The target is 2-C-methyl-D-erythritol 4-phosphate cytidylyltransferase from Sedimentisphaera.

Target sequence: MKAAVIICAAGGSTRFEGKTKKVFEKAAGKPLFLHSVNLFSEMDEVVQIILAAAEEDHEKIKLNWEANLAFAGVQLSAGGQTRGETVAKAFEMVSEAADIVAVHDAARCCLTEQWARKVLQKAYQTGAAIPASPVTATLKRVSEEGVISETVNRNSLYSAQTPQAFSRELFAKALAKCENLAEFSDDSMMAENIGAEVHIVETDDTNIKVTKKADIAVANAVISSREKKTPKTIHPFREDQMW

Starting binder sequence: VVYRSRAARRLARRLRSLERFLRRASSRNRSIRRQLRALLRAIERSIKTSDPEVRRVLRRKRRAIRRFLDQ

All structures and binding outcomes here are computational predictions, and none has been measured.

Q: What does S46A do to the starting binder?

A: Ser46, in the binder's helix 2, grazes the target's Thr233, His235 and Pro236. The variant is predicted to bind about as well, so the starting design stays the running best. Alanine rests against Pro236, and the binder gains one salt bridge while losing another, perhaps an even trade.

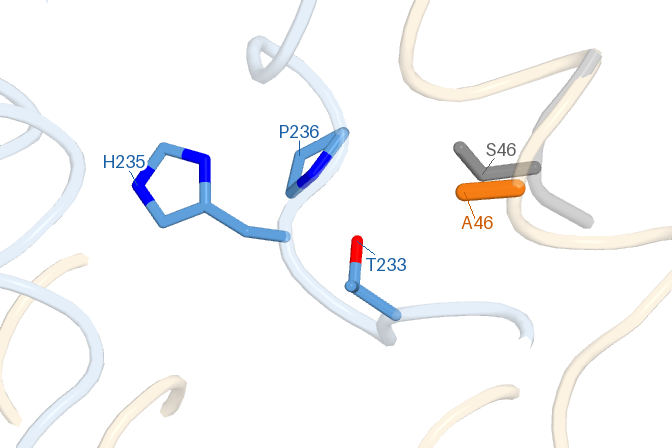
S46A near the target's Thr233, His235 and Pro236, with the old side chain gray, the new one orange and target residues blue. These views use one predicted model apiece and draw its polar contacts as dashes; the description keeps to bonds found in a majority of the models.

Q: How do R9L and L18I fare together?

A: In helix 1, Arg9 has no lasting target contact, and Leu18 brushes the target's Ala70 and Phe71. The model rates this variant less likely to bind, and it is dropped. It cannot be placed reliably on the target, so contacts offer no explanation.

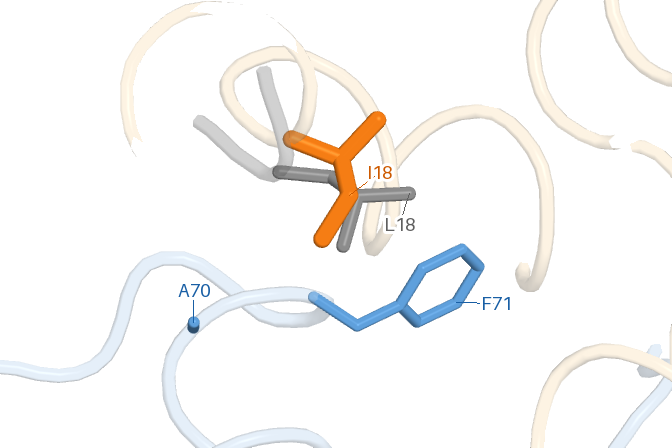
L18I, overlaid on the earlier design's pose, beside the target's Ala70 and Phe71.

Q: What happens with A38G?

A: Ala38 in helix 2 lies against the target's Trp243. Predicted binding is essentially unchanged, and the change is not kept. Glycine loses the contact, suggesting that this methyl group contributes little.

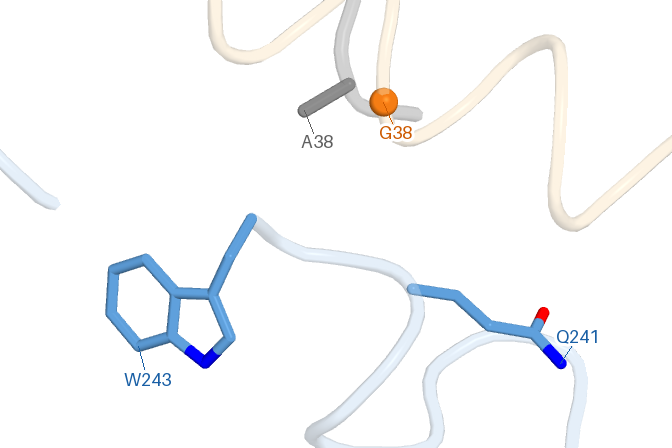
A38G with the target's Gln241 and Trp243.

Q: What about L11Q with S17N?

A: In helix 1, Leu11 skims the target's Phe71, and Ser17 hydrogen-bonds to the backbone of the target's Ala70. The pair is predicted to bind better and becomes the running best. The binder shifts: Asn17 lies against Phe71, Gln11 still only skims it, and Arg13 bonds to the target's Ser41 backbone. Asparagine's longer reach may help, but the changes are not tested separately.

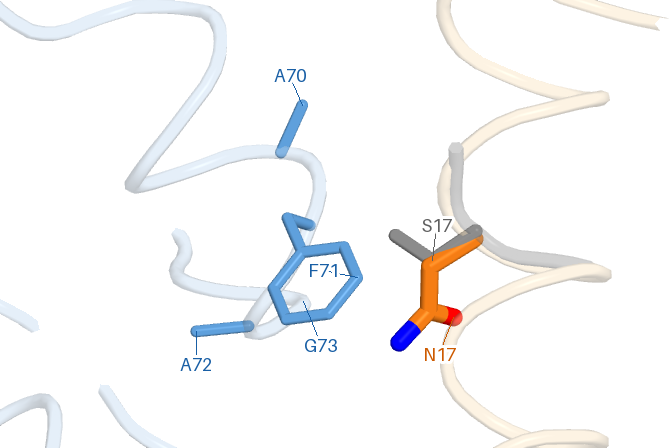
S17N beside the target's Ala70, Phe71, Ala72 and Gly73.

Q: What is the effect of R13T and F21H?

A: Arg13 holds that bond to the target's Ser41, while Phe21, also in helix 1, covers the target's Glu66, Ala67 and Ala70. The variant is far less likely to bind, by the model, and is discarded. No dependable pose emerges. Threonine may be too short for the bond, or histidine too polar for the alanine patch.

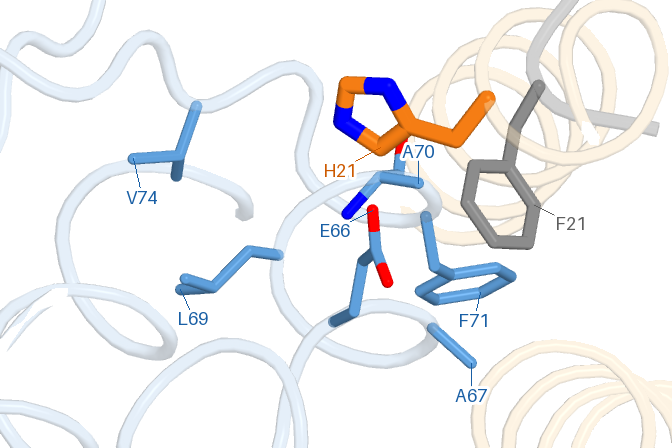
F21H, overlaid on the earlier design's pose, near the target's Glu66, Ala67, Ala70 and Phe71.

Q: Where do L39I and T49V lead?

A: These helix 2 residues make only glancing contacts, Leu39 with the target's Phe71 and Thr49 with its Ile234. Predicted to bind better, this variant takes over as the running best. Ile39 nestles against the target's Ala67, Phe71 and Trp243, and Val49 meets its Pro236. Branched hydrocarbon side chains plausibly suit these nonpolar surfaces, though either change could be responsible.

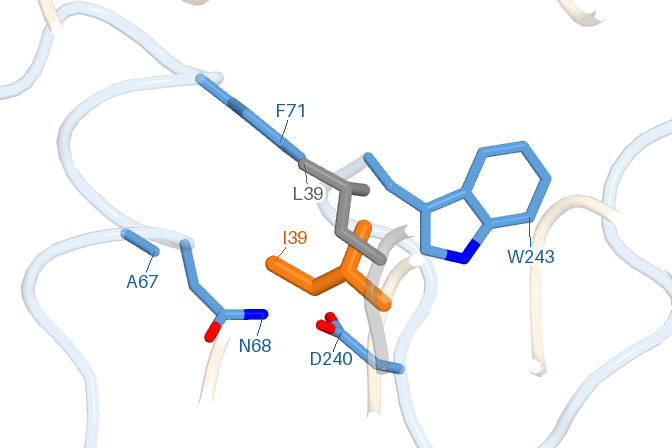
L39I among the target's Ala67, Asn68, Phe71 and Trp243.

Q: How does the binder respond to R13L and S31M?

A: Arg13 now also forms a salt bridge with the target's Asp44, and Ser31 in helix 2 touches the target's Leu63. The variant is predicted to bind far worse and is set aside. Its placement is uncertain. Leucine cannot supply arginine's polar bonds, and methionine may be too bulky, so both are suspects.

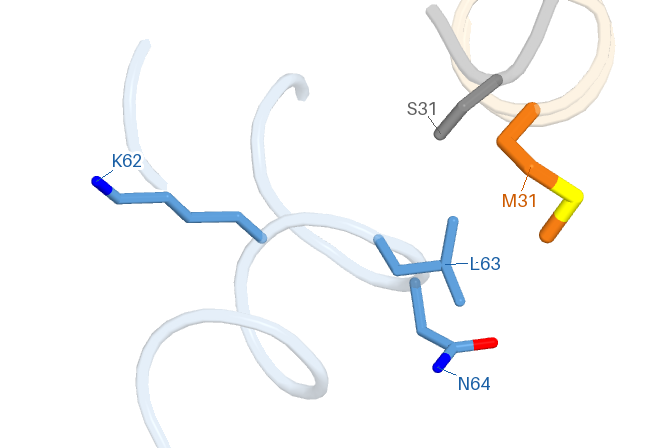
S31M near the target's Lys62, Leu63 and Asn64.

Q: What comes of combining A42N and S46A?

A: In helix 2, Ala42 contacts the target's Trp243, and Ser46 its Phe237 and Trp243. This combination is more likely to bind, by the model, and is the new running best. Asn42 lies along the target's Glu239 and Trp243 and hydrogen-bonds to the backbone of its Gln241 and Met242, while Ala46 keeps touching Trp243. S46A alone was neutral earlier, which points toward asparagine's amide gripping the target's tail, although the surrounding design has since changed.

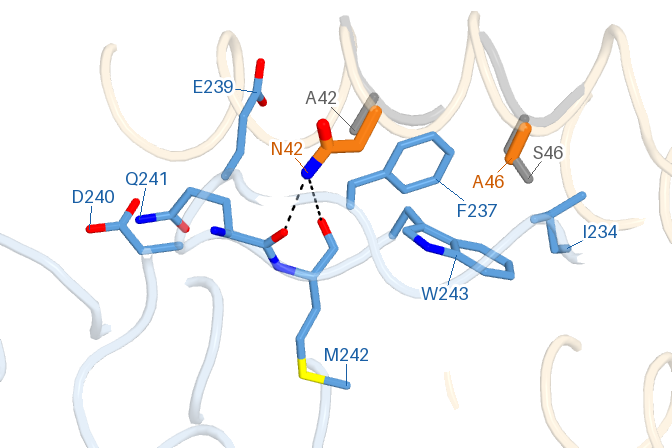
A42N and S46A alongside the target's Phe237, Glu239, Gln241, Met242 and Trp243.

Q: What does Q11N do?

A: Gln11 in helix 1 now leans on the target's Trp243. The model predicts worse binding, so glutamine stays. Asparagine, one carbon shorter, has no stable contact, and the binder's Arg14, Ala38 and Ile39 also lose contacts with the tail. Glutamine's length probably helps hold the tail in this arrangement.

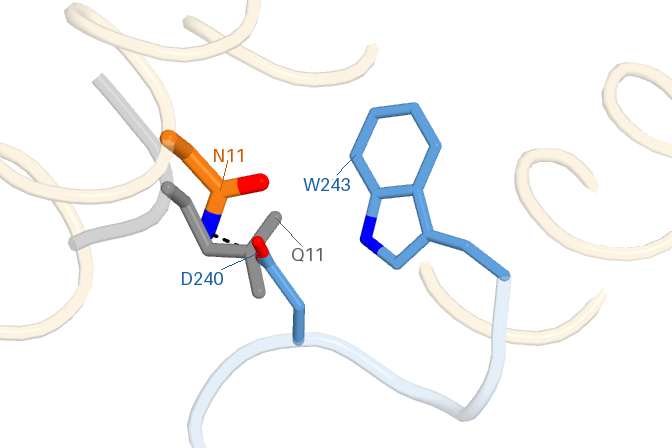
Q11N with the target's Asp240 and Trp243.

Q: How do S31L and R41N turn out?

A: In helix 2, Ser31 sits against the target's Leu63, while Arg41 has no regular partner. The variant is much less likely to bind, by the model, and is not kept. It finds no reliable position. A large nonpolar residue at 31 again accompanies a steep drop, but R41N could contribute, since asparagine favors helices less than arginine does.

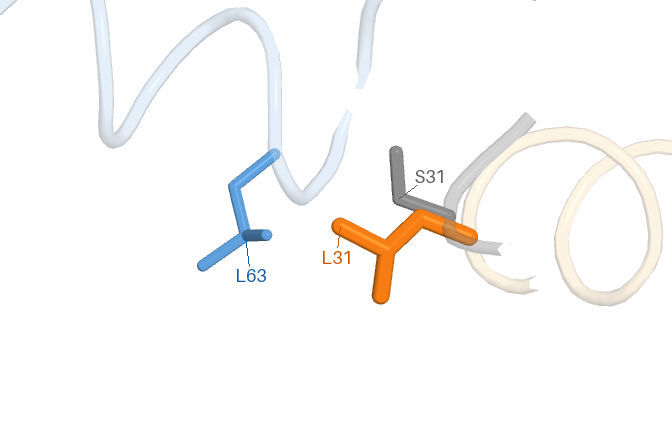
S31L beside the target's Leu63.

Q: What follows from N17S and V49T?

A: Asn17 rests on the target's Phe71 and hydrogen-bonds to its backbone, and Val49 contacts the target's Ile234. With both starting residues restored, the variant is predicted to bind far worse, and the running best stands. The pose moves, leaving Ser17 just brushing the target's Ala70 and Gly73, and Thr49 its Thr233 and Ile234. Serine may lack the reach and threonine the nonpolar surface, but their effects cannot be separated.

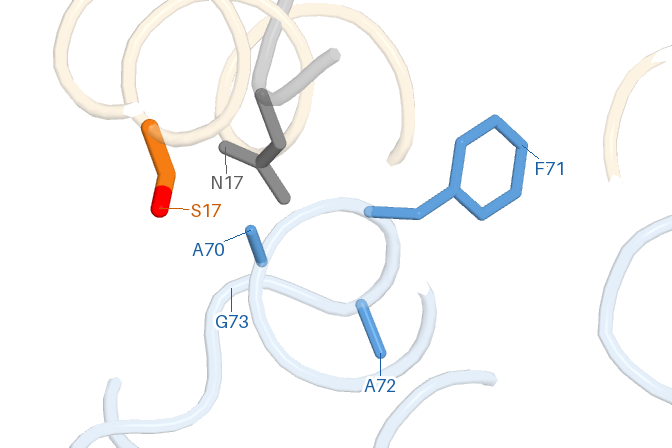
N17S near the target's Ala70, Phe71 and Gly73.

Q: What about R9H plus R45K?

A: Arg9 still has no steady partner, while Arg45 in helix 2 touches the target's Phe237 and forms a salt bridge with its Glu239. Binding is predicted to be worse, so neither change is carried forward. Neither new residue holds on to the target, and nearby tail contacts disappear. Lysine keeps the charge but may miss arginine's longer, flat-ended side chain; an effect of His9 is not excluded.

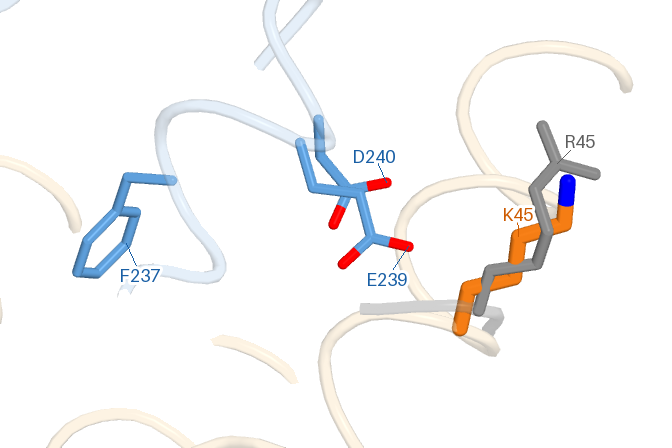
R45K with the target's Phe237, Glu239 and Asp240.

Q: What happens with K61I?

A: Lys61 in helix 3 lies against the target's Phe71 and hydrogen-bonds to its Trp243 backbone. The variant is predicted to bind better and becomes the running best. Ile61 keeps the Phe71 contact without the bond. The binder's Gln11 and Arg14 also release Trp243, while Arg14 and Asn42 gain backbone bonds to the target's Ser41 and Pro236, respectively. An uncharged, nonpolar neighbor probably suits the Phe71 ring better.

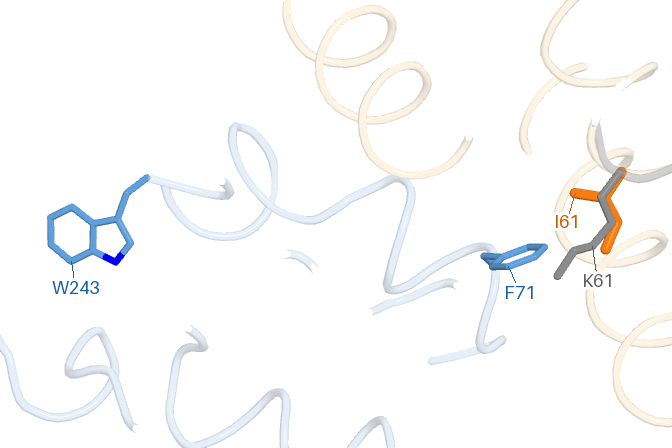
K61I beside the target's Phe71 and Trp243.

Q: How do N17V and I61L fare?

A: Both Asn17 and Ile61 touch the target's Phe71, with Asn17 also bonding to its backbone. The model makes this variant far less likely to bind, and it is dropped. There is no trustworthy pose to inspect. Valine's side chain cannot hydrogen-bond, a plausible cause, though leucine's different branching may also matter.

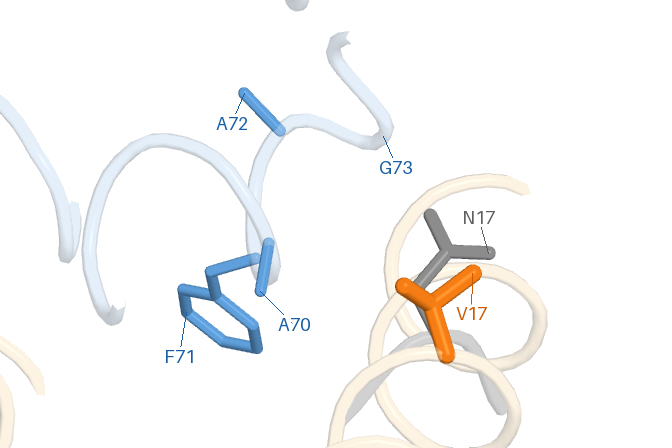
N17V near the target's Ala70, Phe71, Ala72 and Gly73.

Q: What is the result of R16A and S31N?

A: Arg16 in helix 1 makes no consistent target contact, and Ser31 now hydrogen-bonds to the backbone of the target's Leu63. Predicted binding is about level, so the running best stays. Ala16 remains uninvolved, and Asn31 touches Leu63 without the bond. Position 31 apparently accepts another compact polar residue.

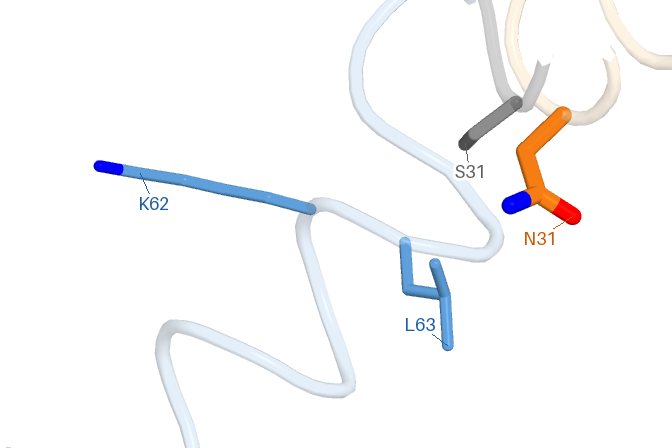
S31N with the target's Lys62 and Leu63.

Q: What do L18A and L36I do?

A: Leu18 contacts the target's Phe71, and Leu36 in helix 2 its Ala67. The variant is about as likely to bind, by the model, and is not adopted. Ala18 still touches Phe71, and Ile36 reaches both Ala67 and Phe71. Other binder residues trade contacts with the ring, suggesting that it can be enclosed in several ways.

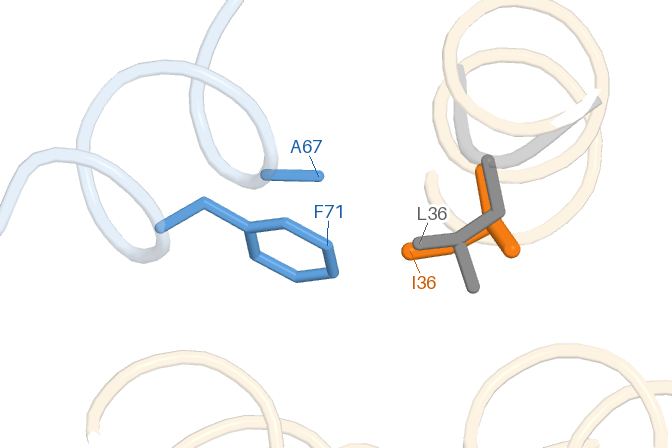
L36I beside the target's Ala67 and Phe71.

Q: What about L36M?

A: Leu36 rests against the target's Ala67. This variant is predicted to bind worse and is left behind. Methionine keeps that contact, so the local picture explains little. Farther away, the binder's Arg6 stops lying against the target's Asp44, and Asn42 loses its bond to the target's Arg238 backbone. A branched leucine or isoleucine may brace the binder better than flexible methionine.

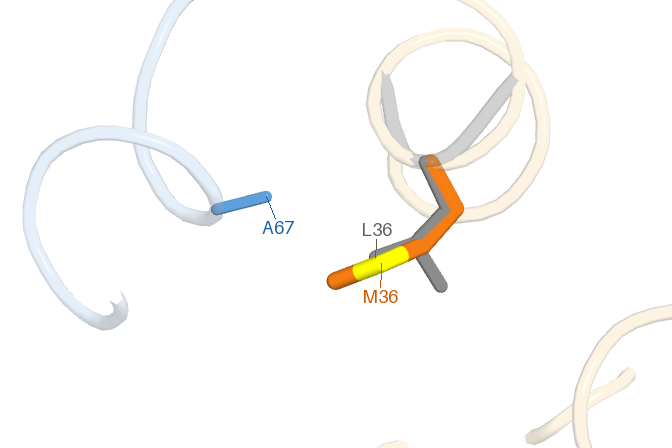
L36M next to the target's Ala67.

Q: Which design is best overall?

A: The design carrying L11Q, S17N, L39I, A42N, S46A, T49V and K61I is predicted to bind far better than the start, with a confidently modelled interface.

Final binder sequence: VVYRSRAARRQARRLRNLERFLRRASSRNRSIRRQLRAILRNIERAIKVSDPEVRRVLRRIRRAIRRFLDQ

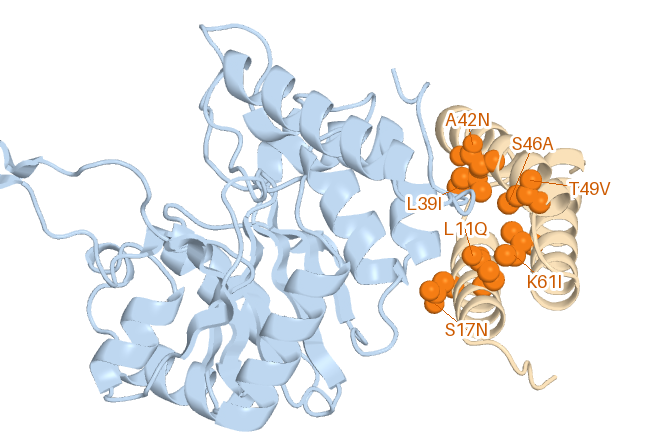
The final complex, with the target pale blue, the binder pale orange and side chains that differ from the start as orange spheres.

Q: What does this target want from a binder?

A: The predictions favor nonpolar cover for the target's Ala67, Ala70 and Phe71, supplied by the binder's Leu18, Phe21, Leu36, Ile39 and Ile61. Around that patch, they favor amides that bond to the target's backbone: Asn17 to Phe71, and Gln35 to Lys62, Leu63, Glu66 and Ala67. The binder's Arg6, Arg10 and Arg14 supply positive charge for the target's Glu42 and Asp44.

The target's tail changes partners between models. The favored design bonds to its Pro236 and Arg238 through Asn42, and meets its Pro236 and Ile234 with Ile43, Arg45, Ala46 and Val49.

On the binder, the predictions argue against methionine at 36 and, while Gln11 reaches the tail, against shortening it. With less certainty, because the changes came in pairs, they also disfavor bulky nonpolar residues at 31 and replacing Arg9, Arg13, Asn17, Phe21, Arg45 or Val49.